# Nanobody edits against HypA

The target is the bacterial hydrogenase maturation factor HypA.

Target sequence: MHELSLAQEIAHLVLNVAAQKGAKSVLRIELEIGELSFLSLEQVKFWLKACLEGTIASKAEVILLTVKPVVRCDSCGYEGDIQVEETEVLHFILPVLLCPGCGSDRVEVVQGRDCILRRIEVEV

Starting nanobody, numbered sequentially along the chain: QVQLQESGGGLVQAGGSLRLSCAASGSIFSIGMLTWYRQAPGKQREWVATMSRNGKLYYASSVEGRFTLSRDNAKNTVYLQMNSLKPEDTAVYYCNLFLDIDSYWGQGTQVTVSS

Folding the sequences together gives this model.
């Protein structure tokens, strides 16, 4: 499960950063979740809390922020938002990333694909 | 230092049962999160089941109702009882222990289910 593996990685990072700061507890964890990651926010939060049980971060408030995709077109130089459409009719979900300016499929995702630990708040 | 050893794999007929064990050596085992994964040849590693630090049990939908986690604290061992085995369950099974800030893996045990 992507969410469990990700939650373990986040928990590892949070606890390492907190230890480096000499923290007694972690009060708040802020995550950015890209829309193109296709992660369940509910599942990420659930597994992160489970991974942190019995640690100095066990009582931390977990805040999840959604990040919309931003692309750069290699063909026409467009850089900006993109509307993601999903189709379930054919038993698949395939977001199609086309440049809104020229229709090229040579787009690079510069934001909105990853889950990023934005910050933590600790008590020293 | 924690080392994990899986055991209990083998060859079994479809509909049969096996019990896998994940035993820890050395340090305290009972305060970690233990997860079973499996990987068939040429496929991505798949989550199977998790025992959380507080003893709650979670299962992948593909195995729920057929697989059961349990723990023997005296032996520092978590078991995966696998019933009603199907050929699709054929894989190398790995246990993972997430303990404090460290993650530990066993070497894996082969489960082969013949039709």
């Amino acid at each position: 499960m992507h969410e469990l593996s990700l939650a373990q990685e986040i928990a590892h990072l949070v606890l390492n950063v907190a230890a480096q700061k000499g923290a007694k507890s972690v009060l708040r964890i802020e995550l950015e979740i890209g829309e193109l990651s296709f992660l369940s926010l509910e599942q990420v939060k659930f597994w992160l809390k489970a991974c942190l049980e019995g640690t100095i971060a066990s009582k931390a408030e977990v805040i999840l922020l959604t990040v919309k995709p931003v692309v750069r077109c290699d063909s026409c130089g467009y850089e900006g938002d993109i509307q993601v459409e999903e189709t379930e009719v054919l038993h698949f979900i395939l977001p199609v990333l086309l440049c809104p300016g020229c229709g090229s499929d040579r787009v690079e995702v510069v934001q909105g694909r990853d889950c990023i630990l934005r910050r933590i708040e600790v008590e020293v | 230092q924690v080392q994990l050893q899986e055991s209990g794999g083998g060859l079994v007929q479809a509909g049969g049962s096996l019990r896998l064990s994940c035993a820890a050596s050395g340090s305290i085992f009972s305060i970690g999160m233990l997860t079973w994964y499996r990987q068939a040849p040429g496929k991505q590693r798949e989550w199977v089941a998790t025992m959380s630090r507080n003893g709650k049990l979670y299962y992948a939908s593909s195995v729920e109702g057929r697989f059961t986690l349990s723990r023997d604290n005296a032996k520092n061992t978590v078991y995966l009882q696998m019933n009603s085995l199907k050929p699709e369950d054929t894989a190398v099974y790995y246990c993972n222990l997430f303990l404090d800030i460290d993650s530990y893996w066993g070497q894996g045990t082969q489960v082969t289910v013949s039709s």

All structures and outcomes here are computed predictions, untested by experiment.

## Mutant 1

Problem: Is the S52T, D100M mutant predicted to bind worse than the starting nanobody?

Solution: No, it is predicted to bind better, and it becomes the working design. The starting nanobody has no reliable placement on HypA. Now T52 in CDR2 hydrogen-bonds to target E53, while M100 in CDR3 rests against target L15 and T55 and makes a backbone hydrogen bond to target H12. This mutant alone cannot show which edit matters.

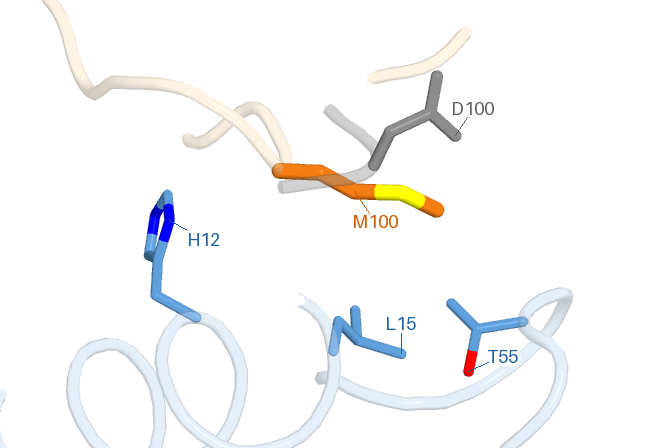
D100M near target H12, L15 and T55, with the old side chain gray, the new one orange and target residues blue. In every panel, a dashed line is a polar contact in that particular model; only those that persist from model to model count as bonds in the text.

## Mutant 2

Problem: Do Y58S and F98M together tend to improve or spoil predicted binding?

Solution: They spoil it badly. In the working design, Y58 in CDR2 lies against target F46 and W47, and F98 in CDR3 against target Q8 and C51. The mutant has no dependable binding mode. Removing both rings probably costs hydrophobic packing, though the blame cannot be divided.

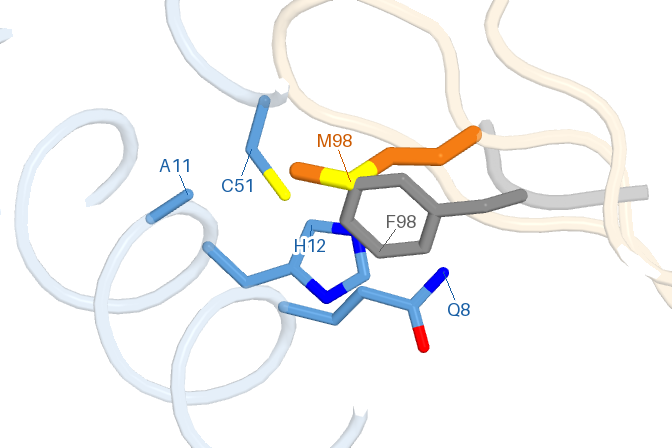
F98M near target Q8, A11, H12 and C51.

## Mutant 3

Problem: How does I31M rate as an edit for predicted binding?

Solution: Neutral, most likely. Neither isoleucine nor methionine at this CDR1 position keeps a lasting contact with HypA, which presumably leaves the swap little to affect.

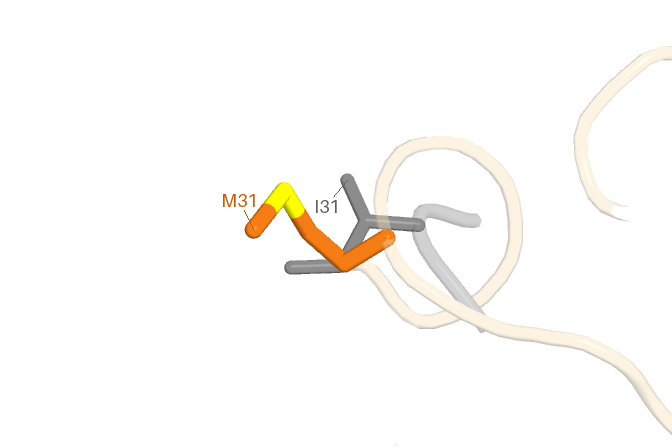
I31M, with no target residue near enough to draw.

## Mutant 4

Problem: Is the Y58W mutant predicted to bind more strongly than the working design?

Solution: No, it is expected to bind more weakly. Tryptophan meets target F46 and W47 just as tyrosine does, so the contacts do not explain the drop. Its larger double ring may fit less comfortably.

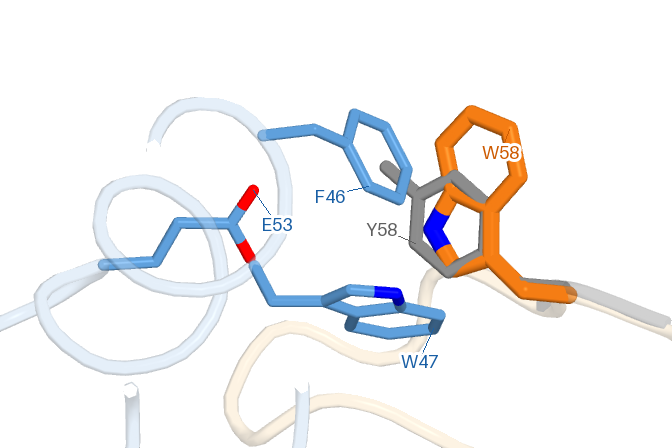
Y58W beside target F46, W47 and E53.

## Mutant 5

Problem: Does Y58F reduce the binder's predicted affinity?

Solution: No, it leaves it about as is. Phenylalanine keeps the packing against target F46 and W47, suggesting that the tyrosine hydroxyl adds little on this aromatic patch. The working design retains Y58.

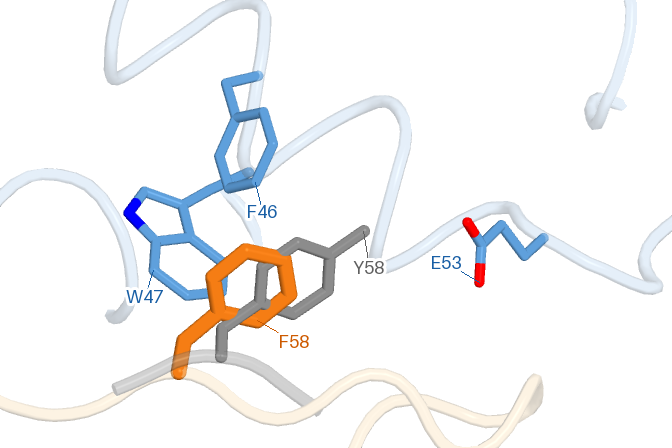
Y58F beside target F46, W47 and E53.

## Mutant 6

Problem: Is the M33L mutant predicted to bind worse than the working design?

Solution: Yes, far worse. M33 in CDR1 nestles against target A50 and C51, whereas the leucine mutant cannot be placed with confidence. Both residues are hydrophobic, so shape is the likely issue: methionine's flexible, unbranched chain may reach where forked leucine cannot.

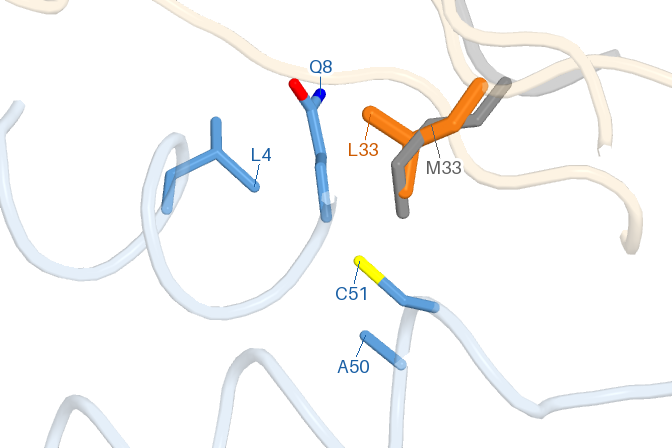
M33L near target L4, Q8, A50 and C51.

## Mutant 7

Problem: Do T35A and F98L together help or harm predicted binding?

Solution: They harm it severely, leaving no reliable binding mode. T35 in CDR1 only grazes target L4, while F98 sits firmly against target Q8 and C51. The lost ring is therefore the likelier cause, but neither edit is tested alone.

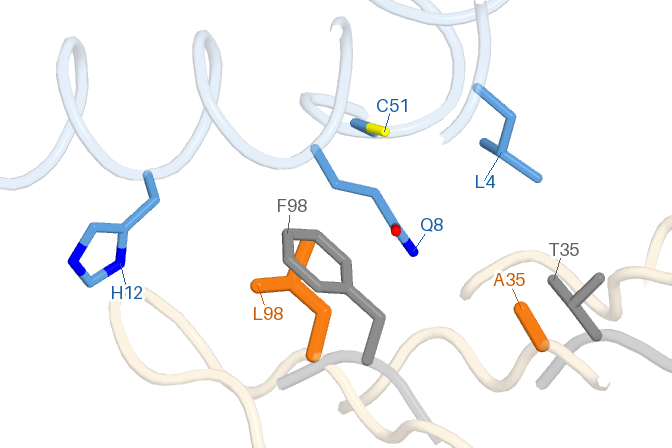
F98L and T35A near target L4, Q8, H12 and C51.

## Mutant 8

Problem: How does the pair T35E and F98L rate for predicted binding?

Solution: Harmful, most likely. The nanobody docks differently. Position 35 trades its light touch on target L4 for hydrogen bonds to target H12 and N16, and position 98 leaves target Q8 and C51 for H12. Glutamate seems to support an alternative arrangement that alanine does not, without matching the working design.

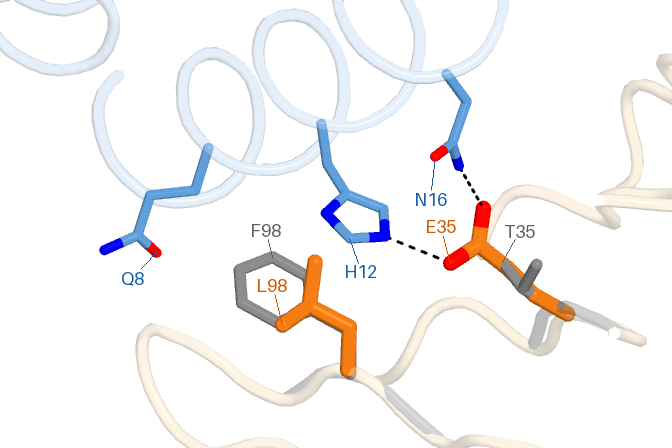
F98L and T35E near target Q8, H12 and N16, with the old binder laid onto the new pose.

## Mutant 9

Problem: Is the T50I mutant predicted to bind more strongly than the working design?

Solution: No, it appears comparable. In CDR2, the more hydrophobic I50 keeps threonine's contact with target W47 and also reaches target L4. However, binder M33 loses target A50, and binder F98 loses target Q8 and C51. The gain and losses may cancel, and T50 stays.

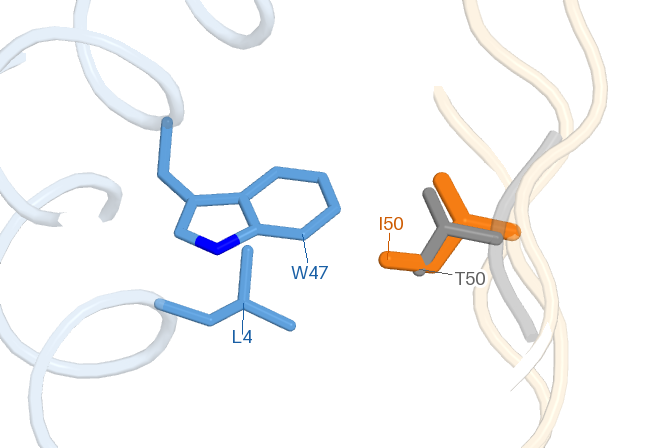
T50I beside target L4 and W47.

## Mutant 10

Problem: Does F98R reduce the binder's predicted affinity?

Solution: Yes, sharply. The packing against target Q8 and C51 gives way to no trustworthy placement at all. This single edit shows that position 98 matters, probably because a flat, nonpolar ring suits a site where a flexible, charged chain is costly to bury.

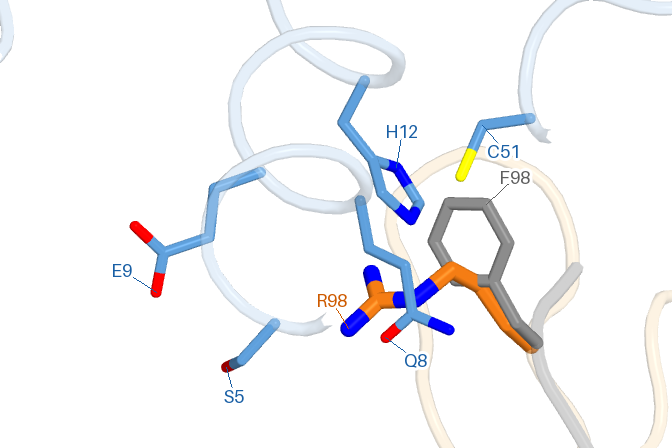
F98R, laid onto the earlier design's pose, near target Q8, E9, H12 and C51.

## Mutant 11

Problem: Is the M100D mutant predicted to bind worse than the working design?

Solution: No, it is about equivalent. Aspartate only brushes target L15 and T55 and lacks methionine's backbone hydrogen bond to target H12. This mutant is the starting nanobody with S52T alone, so that edit appears sufficient for the first gain. Threonine's extra methyl may help orient its hydroxyl toward target E53. The working design keeps M100.

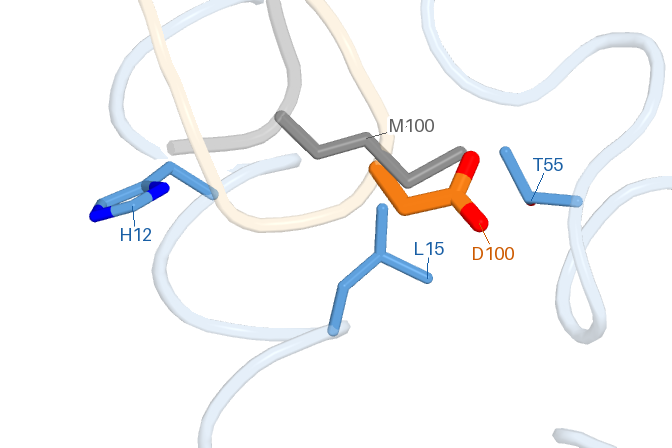
M100D near target H12, L15 and T55.

## Mutant 12

Problem: Does M100G tend to improve or spoil predicted binding?

Solution: It tends to improve it, and G100 enters the working design. Glycine gives up the packing against target L15 and T55 but keeps the backbone hydrogen bond to target H12. The contacts alone do not explain a gain; glycine's freedom to bend may let CDR3 settle better.

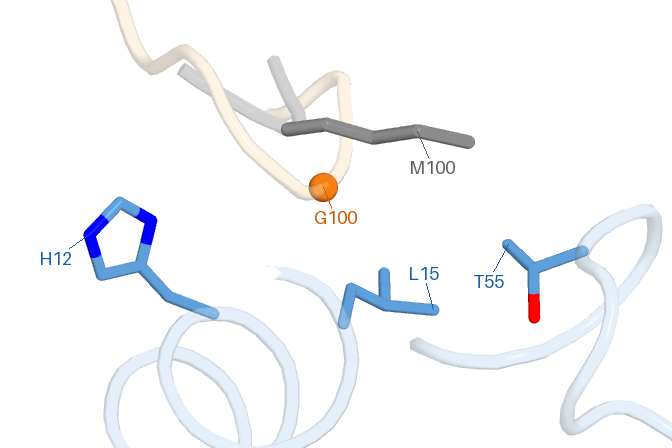
M100G near target H12, L15 and T55.

## Mutant 13

Problem: How does N54G rate as an edit for predicted binding?

Solution: Neutral, most likely. N54 in CDR2 just skims target E53, while glycine makes a backbone hydrogen bond to it. The new bond brings no clear benefit, perhaps offset by a floppier loop, and N54 stays.

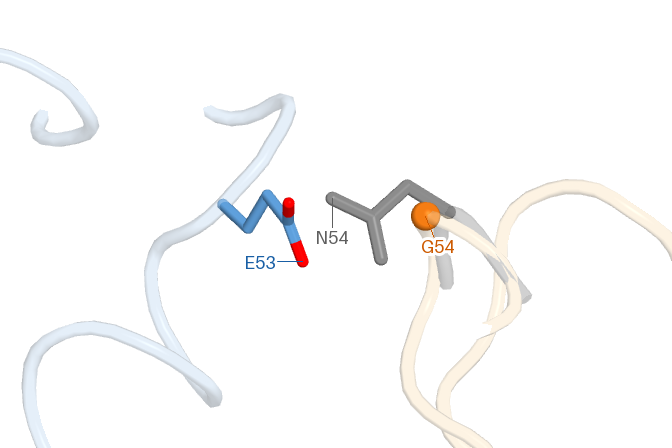
N54G beside target E53.

## Mutant 14

Problem: Is the G100Y mutant predicted to bind more strongly than the working design?

Solution: No, it is expected to bind more weakly. Tyrosine leans on target T55, and the backbone hydrogen bond to target H12 disappears. With methionine and aspartate also trailing glycine, any side chain here may hinder the loop's fit.

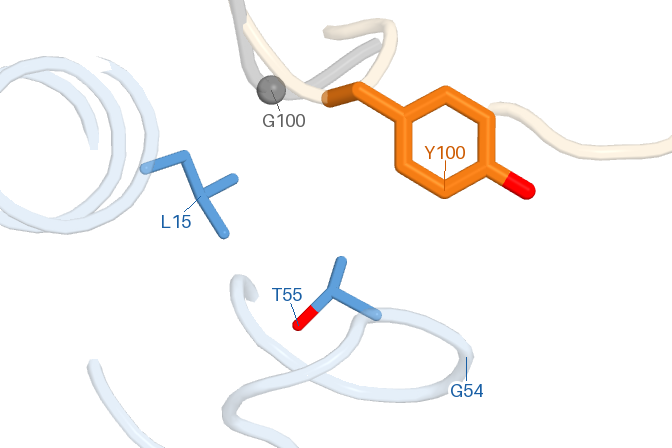
G100Y near target L15, G54 and T55.

## Mutant 15

Problem: Do M33L and F98L together reduce the binder's predicted affinity?

Solution: Yes, greatly. In the working design, M33 contacts target W47, A50 and C51, and F98 contacts target Q8, A11 and C51. With two leucines, no convincing binding mode remains. M33L is already very damaging in mutant 6, so this says little about F98L itself.

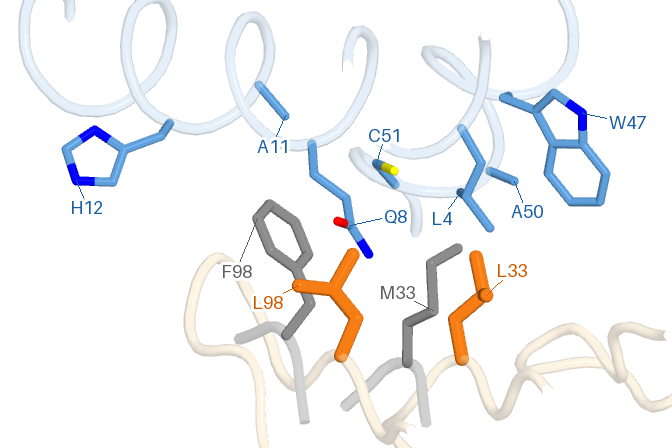
M33L and F98L near target Q8, A11, W47, A50 and C51.

## Mutant 16

Problem: Is the Y58I, I101V mutant predicted to bind worse than the working design?

Solution: No, it is about equivalent. I58 still presses against target F46 and W47, suggesting that this patch accepts a hydrophobic side chain without a ring. In CDR3, the shorter V101 loses target N16 but retains the contact with target L15 and the backbone hydrogen bond to target H12. Neither edit is kept.

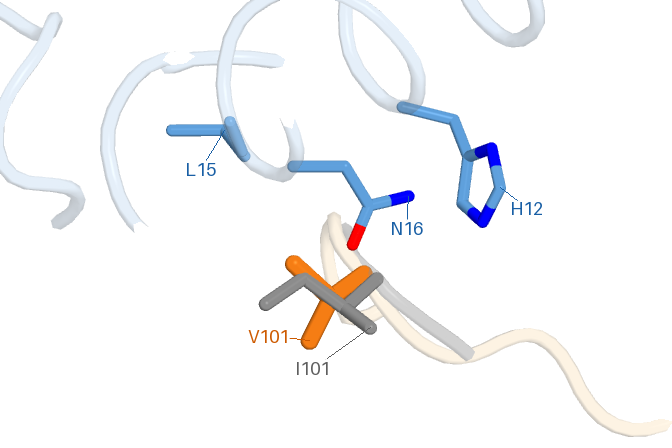
I101V near target H12, L15 and N16.

## Mutant 17

Problem: Do R53A and Y58V together help or harm predicted binding?

Solution: They help, and both join the working design. In CDR2, R53 rests on target G54, whereas A53 lies against target E53 and hydrogen-bonds to it through the backbone. Binder N54 gains the same kinds of contact, and binder T52 regains its hydrogen bond to E53. V58 preserves the packing against target F46 and W47. Smaller side chains may let the loop close around the glutamate, but neither edit can be credited alone.

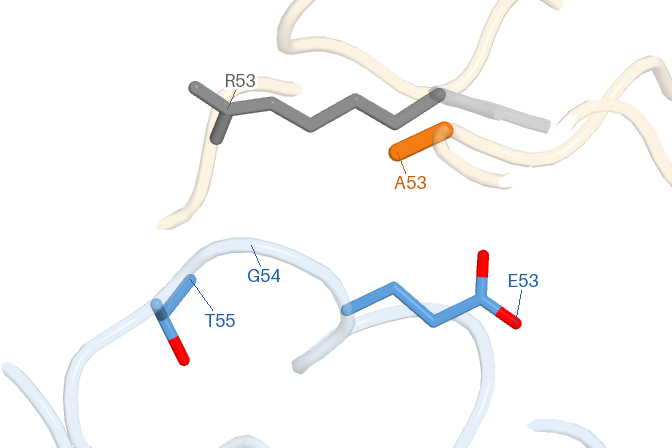
R53A near target E53, G54 and T55.

## Mutant 18

Problem: How does T52K rate as an edit for predicted binding?

Solution: Harmful, most likely. Lysine replaces threonine's hydrogen bond to target E53 with a salt bridge and touches target A50, and binder N54 adds a hydrogen bond to E53. However, binder A53 loses its hold on E53, and binder K56 leaves target F46. The long side chain may disturb CDR2 more than the charge pairing repays, so T52 stays.

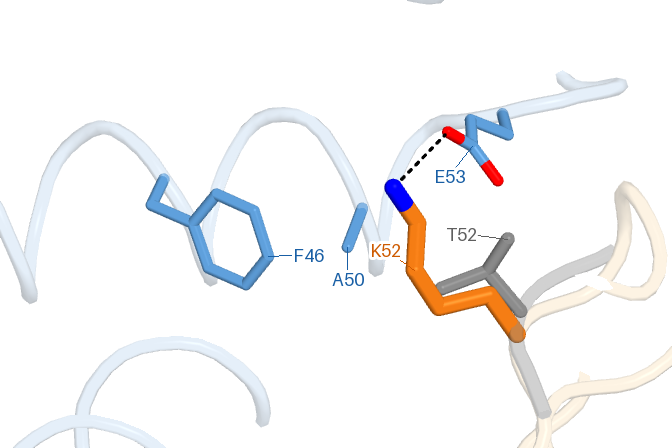
T52K near target F46, A50 and E53.

## The overall best design

Mutant 17 is the best, carrying S52T, R53A, Y58V and D100G relative to the start. It is predicted to bind far better than the starting nanobody, with a confidently modelled interface.

Final sequence: QVQLQESGGGLVQAGGSLRLSCAASGSIFSIGMLTWYRQAPGKQREWVATMTANGKLVYASSVEGRFTLSRDNAKNTVYLQMNSLKPEDTAVYYCNLFLGIDSYWGQGTQVTVSS

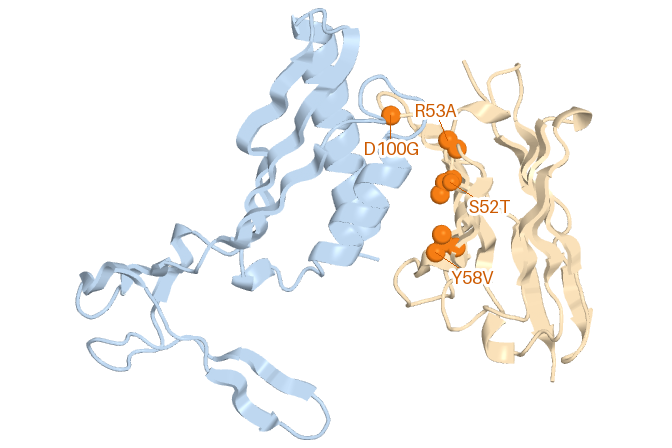
The final complex, with the target pale blue, the binder pale orange and side chains that differ from the start as orange spheres.

## What HypA wants from a binder

The predictions favor a hydrophobic core of binder M33 and F98 over target Q8 and C51, with M33 extending to target W47 and A50, and F98 to target A11. Beside it, target F46 and W47 suit a nonpolar side chain at binder position 58, from valine to phenylalanine in size. Binder T50 and framework W47 also cover target W47, and binder K56 leans on target F46.

Around this core, the predictions favor compact residues that hydrogen-bond. Target E53 is held by binder T52 and the backbone of A53 and N54. Target H12 bonds to the backbone of binder G100 and I101, whose hydrophobic side chain covers target L15.

In the binder, the predictions argue against leucine at 33, lysine at 52, tryptophan at 58 and tyrosine at 100. They also favor keeping F98: arginine is very damaging there, and every mutant lacking that ring fares worse.